Mutations in a minibinder against a bacterial DUF3788 domain-containing protein

Target, a bacterial DUF3788 domain-containing protein: MIDIQNKNSSPSLDEIVEYIRNPVFLEFCEDVKIKFNAKEQLDFSSCSWEYGWNVKFKKSGKNLCTIYPREEYFTVLIVVGKKQKEAVEDILSDCSDRIKDVYHQTKEGNGQKWLMIDLEDKDKTYEDVLRLINIRKN

Starting binder, 63 residues: MTAEEISEELQRSAQRIRDEGGSEEEQQAMFAAFARLFRENGIDDESDEADDAFWIAVQILQQ

Co-folded model of the target and the binder:
Amino acid sequence: MIDIQNKNSSPSLDEIVEYIRNPVFLEFCEDVKIKFNAKEQLDFSSCSWEYGWNVKFKKSGKNLCTIYPREEYFTVLIVVGKKQKEAVEDILSDCSDRIKDVYHQTKEGNGQKWLMIDLEDKDKTYEDVLRLINIRKN
Amino acid sequence: MTAEEISEELQRSAQRIRDEGGSEEEQQAMFAAFARLFRENGIDDESDEADDAFWIAVQILQQ
């Protein structure tokens, strides 16, 4: 079993899949890679709120999302910047209640929102997260 | 200043505002001041480093 809080032991994506123990995570990673032609990157965070290894997906140098591994679920961080705010708000009424709640409860800093969305199942929230990533890409 | 030094100062400022019950206006003024501080030190305030610092400050204000 990997220790995702050990900076000196960089995991593989497969080891993170084993850590999470939820097949939805691998499906999500493949969806992001395929839909957005994104590249995965393992990153270590020294931040006390999210200490440890995480998975970033990037396209053309832009971070599309960051995934924090959990046991049996995962948290997707999506930054809604100044340029994306209008587009995100335009689709918000059609998003799941979970997405609406996260968006409205997330405090804005420096004109941006850091949406932290827990995914466990391949449901409407899962699909809406992919819609948000698509907006972030642009 | 380094991005790390700016981030630490931002964290201290956020903690003071939270502890004192600072208004939304004070919070946004802090964000603007630190965005300027990043830029004055040659750091894009929308870079990954600055994003991480602002995200931490938001977490502090929300706890």
């Amino acid at each position: 079993m990997i220790d995702i809080q050990n900076k000196n032991s960089s995991p593989s994506l497969d080891e993170i899949v084993e850590y999470i123990r939820n097949p939805v995570f691998l499906e999500f990673c493949e969806d992001v890679k395929i839909k957005f032609n994104a590249k995965e990157q393992l990153d270590f965070s020294s931040c006390s709120w999210e200490y440890g290894w995480n998975v970033k997906f990037k396209k053309s140098g832009k971070n599309l999302c960051t995934i924090y591994p959990r046991e049996e679920y995962f948290t997707v961080l999506i930054v809604v910047g100044k340029k994306q705010k209008e587009a995100v708000e335009d689709i918000l009424s059609d998003c799941s209640d979970r997405i609406k709640d996260v968006y409205h409860q997330t405090k804005e800093g420096n004109g941006q929102k850091w949406l932290m969305i827990d995914l466990e199942d391949k449901d409407k929230t899962y699909e809406d997260v992919l819609r948000l990533i698509n907006i972030r890409k642009n | 200043m380094t991005a790390e030094e700016i981030s630490e100062e931002l964290q201290r400022s956020a903690q003071r505002i939270r502890d004192e019950g600072g208004s939304e206006e004070e919070q946004q003024a802090m964000f603007a001041a630190f965005a300027r501080l990043f830029r004055e030190n040659g750091i894009d305030d929308e870079s990954d480093e600055a994003d991480d610092a602002f995200w931490i400050a938001v977490q502090i204000l929300q706890q």

The site combined target strands bearing W114 and M116 with loops bearing C47 to E50 and K107 to Q112. The binder's third helix lay across it, placing F54, W55 and V58 against target W114, and Q59 and I60 against target W49. Its second helix met the target's K107 loop through E24, Q27, Q28 and F31. All structures and binding effects described here were computed and should not be taken as experimental observations. Each mutant was compared with the baseline, the best design up to that point, and all mutations were in the binder.

The first mutant combined F to W at position 31 with D to E at position 45, and computed binding went down. Binder F31 had rested on target G109 and N110, while the binder's loop residue D45 had hydrogen-bonded to N110. The mutant could not be placed reliably, so crowding of this target loop by the larger side chains was only a possible explanation.

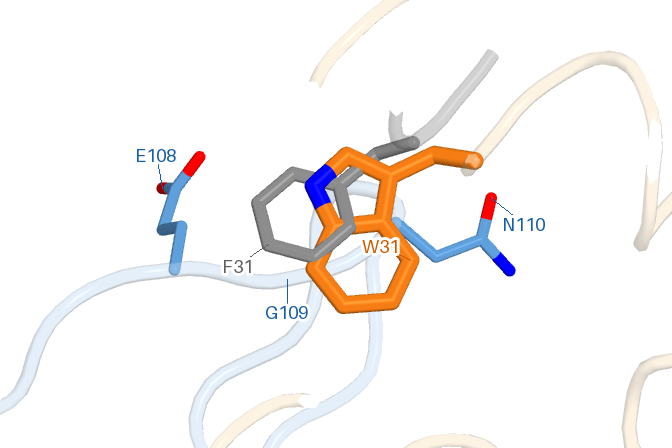
F to W at position 31, with the old side chain in gray, the new one in orange and target E108, G109 and N110 in blue. Each close-up shows one of several predicted models, with close polar atoms joined by dashes; only those that persist from model to model count as bonds in the text.

With W to V at position 55 and Q to M at position 59, both in the third helix, predicted affinity increased. Binder W55 had spanned target C47, W49, E50, W114 and M116, whereas valine sat against L77, W114 and M116. Methionine kept the contact with target W49, and binder D51 switched its hydrogen bond from target Q112 to W114. A smaller hydrophobic residue may have fitted the strands better, although neither mutation was tested alone. Both entered the baseline.

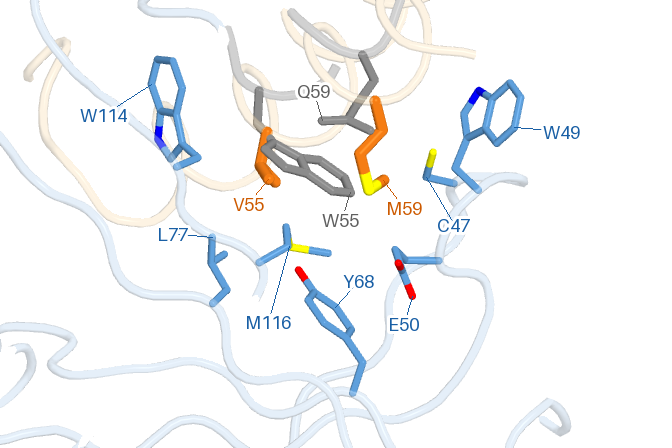
W to V at position 55 and Q to M at position 59, with target W49, L77, W114 and M116.

Q to T at position 27 and D to M at position 45 were together expected to reduce affinity greatly. Binder Q27 had hydrogen-bonded to target K107, while D45 now only grazed target N110 and Q112. No dependable model of the complex emerged. Threonine may have been too short to reach the lysine, or methionine ill suited to polar neighbours.

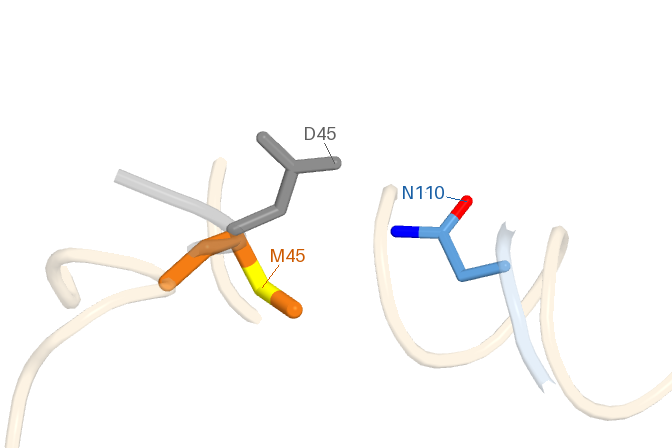
D to M at position 45, with target N110.

Predicted affinity decreased with D to M at position 51 and Q to S at position 62. Binder D51 had lain against target V79 and hydrogen-bonded to W114, and binder Q62 had bonded to the backbone of target K107. The new arrangement was uncertain, but methionine is a poor hydrogen-bond acceptor and serine has less reach than glutamine, so either could have contributed.

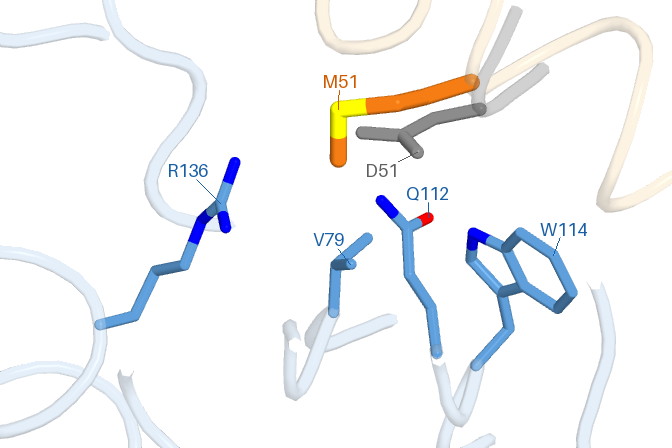
D to M at position 51, with target V79, Q112, W114 and R136.

The next mutant carried D to N at position 48 and V to M at position 58, and computed binding went down sharply. In the third helix, D48 had formed a salt bridge with target K58, and V58 had touched target W114. Lost charge and added bulk were both plausible causes, though the mutant's placement was too doubtful to show either effect.

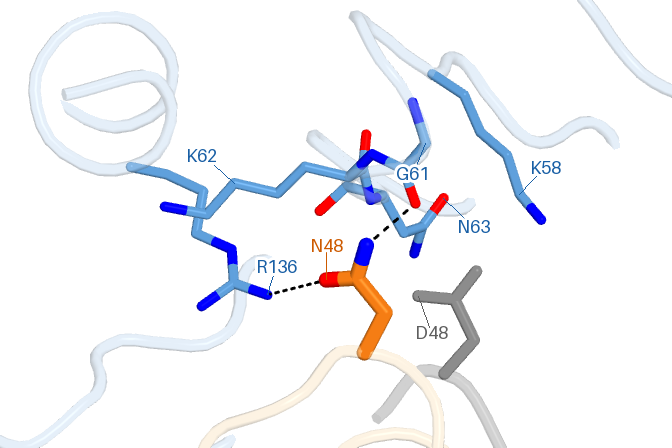
D to N at position 48, with target K58, N63 and R136.

Q to M at position 11 and M to R at position 59 produced a large increase in predicted affinity. In the first helix, M11 settled against target C47, which glutamine had only brushed. Position 59 exchanged its contact with target W49 for a salt bridge to target E50 and packing against M116. Pairing with the glutamate may have outweighed the nearby positive charge of target R70, though the methionine could also have helped. Both mutations were carried forward.

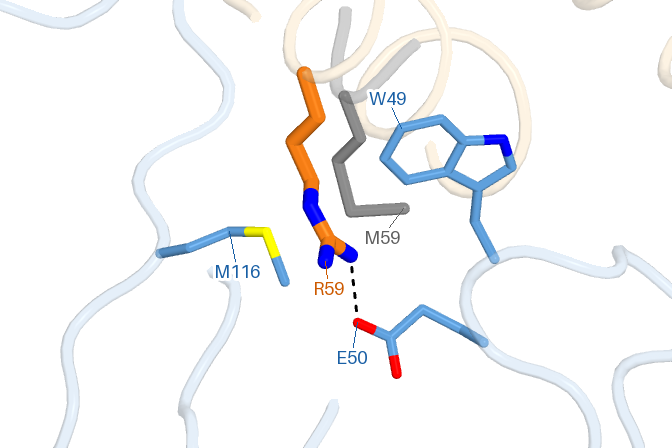
M to R at position 59, with target W49, E50 and M116.

Combining Q to E at position 27 with V to F at position 55 sent computed binding down steeply. Binder E27 formed a salt bridge with target K107 in place of a hydrogen bond, while binder E24 lost its own bridge to that lysine. Phenylalanine touched target L77, W114 and M116, as valine had, but binder M11 left target C47. New contacts also appeared elsewhere, and these exchanges did not clearly explain the decline.

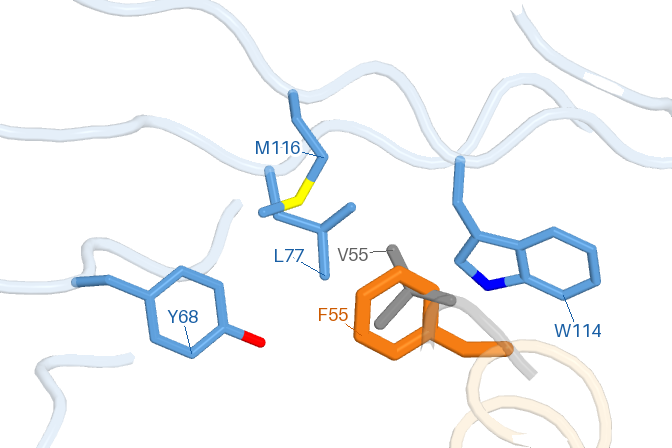
V to F at position 55, with target Y68, L77, W114 and M116.

D to T at position 48, paired with I to L at position 60, was expected to reduce affinity substantially. Binder D48 had lain against target K56 and N63 while bridging to K58, and binder I60 had rested on target W49. The binding mode was unresolved. As with asparagine earlier, removing a negative charge beside target lysines may have been costly.

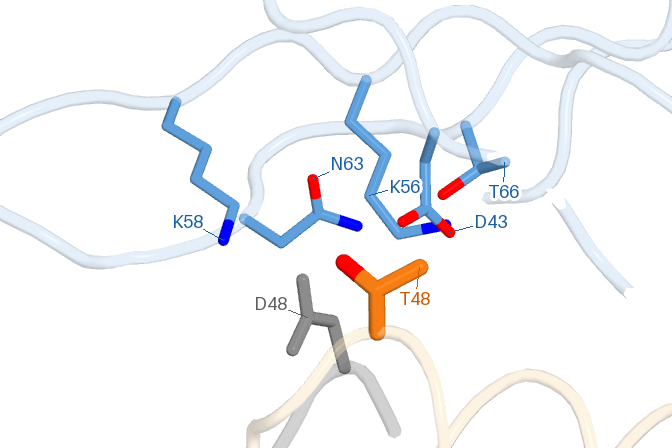
D to T at position 48, overlaid on the baseline's pose, with target K56, K58 and N63.

For D to L at position 51 with Q to N at position 63, predicted affinity decreased greatly. In this baseline, binder D51 had a salt bridge to target R136 as well as its hydrogen bond to W114, and the binder's terminal Q63 lay on target W49. The mutant had no trustworthy placement, but a leucine side chain could supply neither polar interaction, which may have mattered.

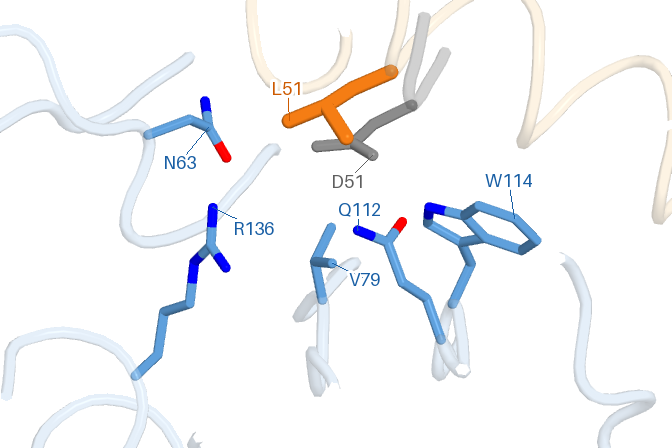
D to L at position 51, with target V79, W114 and R136.

Computed binding went far down with E to L at position 4 and F to W at position 31. Binder E4, in the first helix, had hydrogen-bonded to target S46, and F31 had fitted against target K107, G109 and N110. The complex could not be modelled with confidence. Tryptophan again may have been too large, though leucine also removed a hydrogen-bonding group.

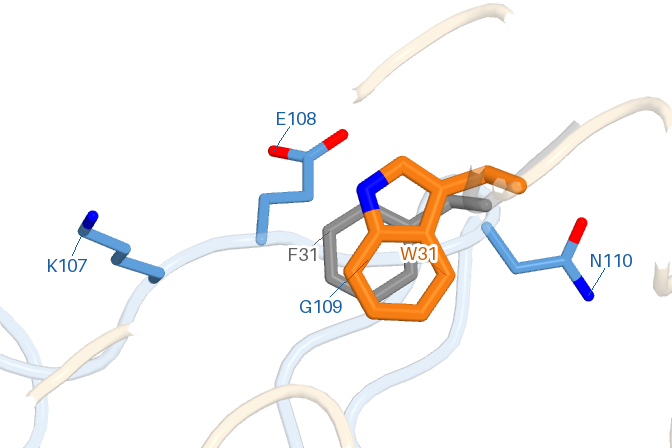
F to W at position 31, with target K107, E108, G109 and N110.

A mutant with E to D at position 24 and Q to M at position 63 showed a large decrease in predicted affinity. Aspartate retained the salt bridge to target K107, and methionine stayed on target W49, so the direct contacts offered little explanation. Elsewhere, binder L61 parted from target K107, and target N110 lost a hydrogen bond with binder Q28 while gaining one with D45.

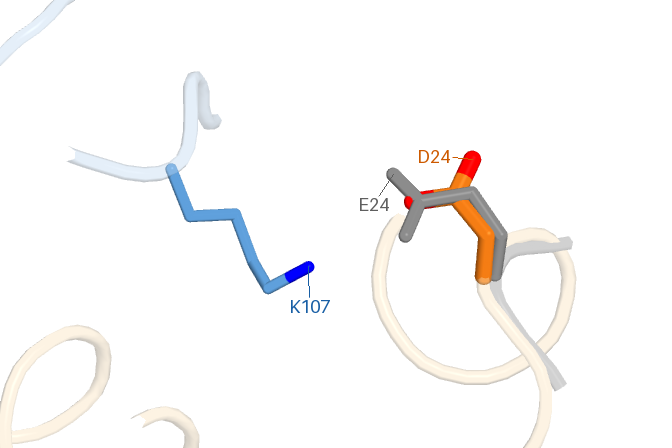
E to D at position 24, with target K107.

D to L at position 45 and R to A at position 59 were expected to reduce affinity markedly. Binder D45 had made only glancing contact with target N110 and Q112, whereas R59 had engaged target E50 and M116. No reliable orientation was found. Alanine lacks both the charge and the reach of arginine, a plausible cost that could not be separated from the loop mutation.

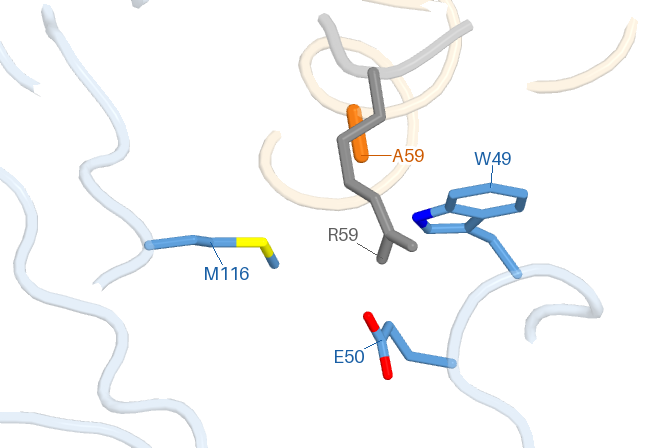
R to A at position 59, with target W49, E50 and M116.

After E to Q at position 46 and I to V at position 56, computed binding went down sharply. Binder loop position 46 remained at the fringe of the site, near target Q112. Valine kept isoleucine's contacts with target C47 and W49 but no longer reached E50. Binder M11 and V55 also lost target C47 and M116, respectively, suggesting looser packing on this side.

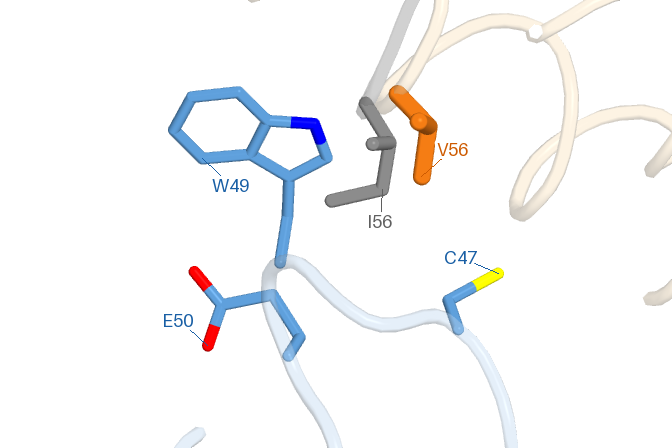
I to V at position 56, with target C47, W49 and E50.

V to F at position 55 with I to G at position 56 greatly decreased predicted affinity. Phenylalanine preserved the contacts with target L77, W114 and M116. Glycine, however, scarcely reached target W49, where isoleucine had covered C47, W49 and E50. Removing that side chain may have left a gap or destabilized the third helix.

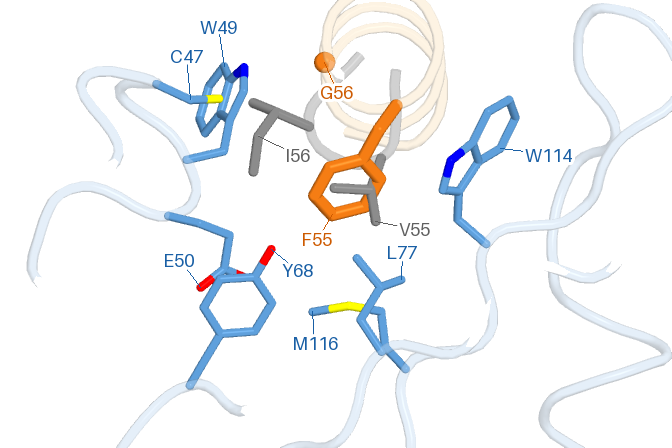
V to F at position 55 and I to G at position 56, with target C47, W49, L77 and W114.

With E to Y at position 24 and Q to E at position 62, computed binding went down by a wide margin. Tyrosine made no persistent contact, giving up the salt bridge to target K107, and binder Q27 lost its hydrogen bond to the same lysine. Binder E62 still bonded to the target backbone at K107, but no longer at Q105. Poorer anchoring of this loop was a likely contributor.

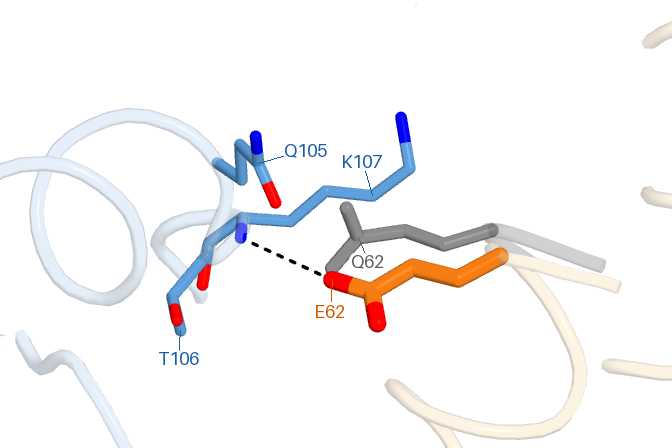
Q to E at position 62, with target Q105, T106 and K107.

F to W at position 31 and D to E at position 45 were then repeated on the current baseline, and predicted affinity decreased steeply. Binder F31 had lain along target K107, G109 and N110, with D45 lightly touching N110 and Q112. The pair again gave no convincing complex, consistent with limited room along this loop.

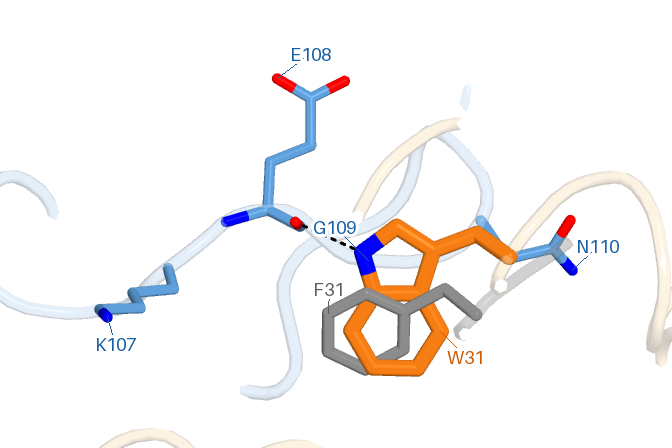
F to W at position 31, with target residues K107 through N110.

D to S at position 51 together with V to F at position 55 was expected to enhance affinity. Serine kept the hydrogen bond to target W114 but gave up V79 and R136, while phenylalanine lay against target L77 and W114. The binder's loop engaged target K82 through a D45 salt bridge and an E46 hydrogen bond to its backbone, although binder M11 left target C47. Since F55 had appeared in unfavorable mutants with D51, the smaller serine may have helped accommodate it, but neither effect was isolated. This mutant became the baseline.

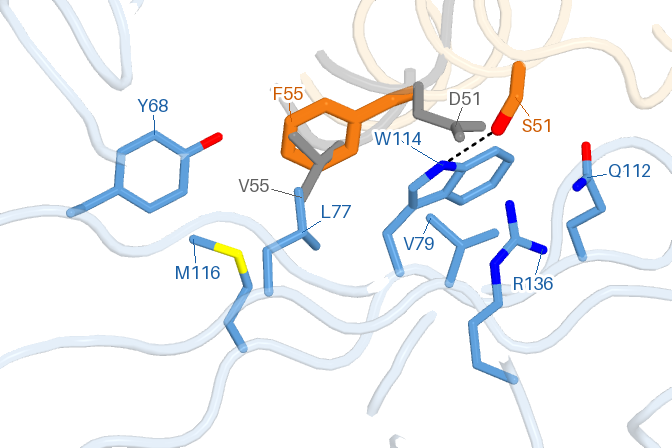
V to F at position 55 and D to S at position 51, with target L77, V79, W114 and R136.

I to V at position 17 and Q to E at position 62 left predicted affinity about the same. Position 17, in the first helix, had no lasting target contact with either residue. Binder Q62 now simply rested against target K107, and the similarly shaped glutamate did likewise. The baseline was retained.

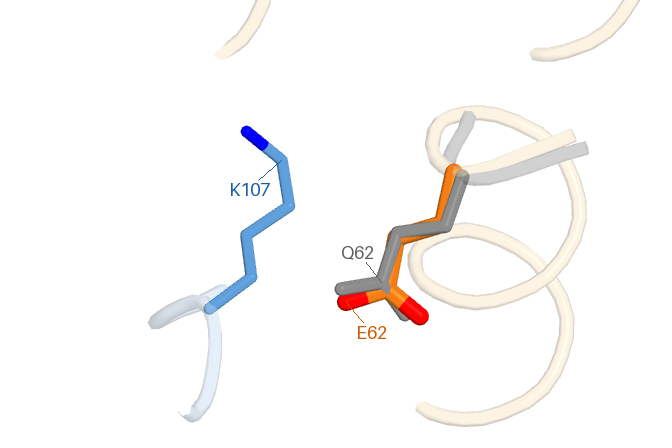
Q to E at position 62, with target K107.

Computed binding was essentially unchanged by Q to E at position 27 with Q to E at position 62. Binder E27 replaced a hydrogen bond with a salt bridge to target K107 as binder E24 lost its bridge, and E62 stayed against that lysine. One acidic partner seemed merely to have displaced another, and neither mutation was kept.

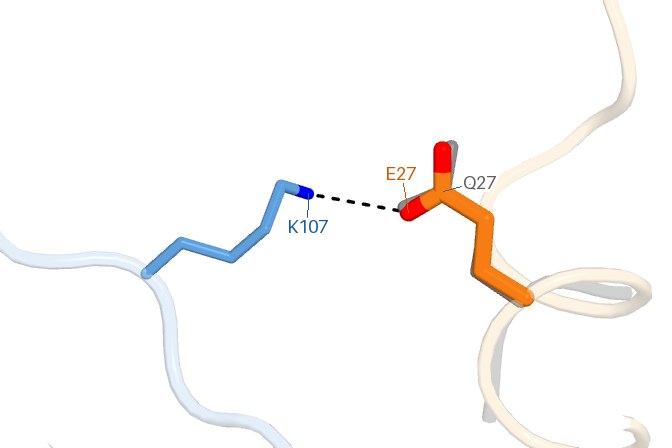
Q to E at position 27, with target K107.

The best design overall carried M11, S51, F55 and R59. It had a confidently modelled interface and far higher predicted affinity than the starting binder.

Its sequence was: MTAEEISEELMRSAQRIRDEGGSEEEQQAMFAAFARLFRENGIDDESDEASDAFFIAVRILQQ

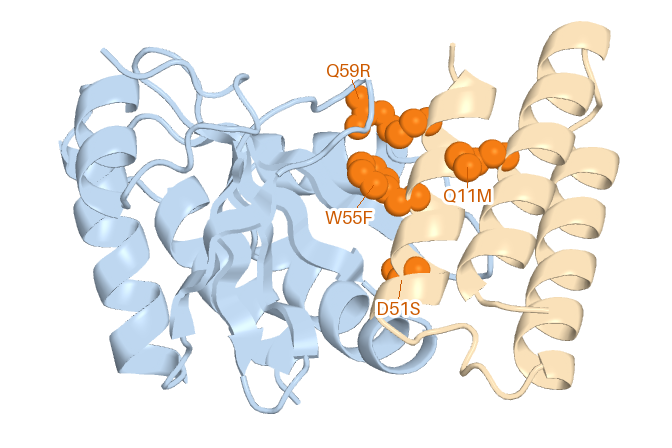
The whole final complex, with the target in pale blue, the binder in pale orange and side chains that differ from the start as orange spheres.

Because mutations came in pairs, preferences at single positions remained inferences. The predictions favored a hydrophobic face on the third helix, with F54, F55 and V58 around target W114, I56 against target C47, and I60 against target W49. Position 55 accepted valine, or phenylalanine when accompanied by S51. Around this face, they favored a small hydrogen-bonding residue at 51 and complementary charges: arginine at 59 for target E50, glutamate at 24 for target K107, aspartate at 45 for target K82, and aspartate at 48 for target K58 or R136. The target's K107 loop was also served by phenylalanine at binder position 31 and by glutamine or, in the final background, glutamate at 27 and 62. The predictions argued against tryptophan at 31, hydrophobic residues at 45 or 51, neutral residues at 48, replacement of E24, and shortening of I56 or R59.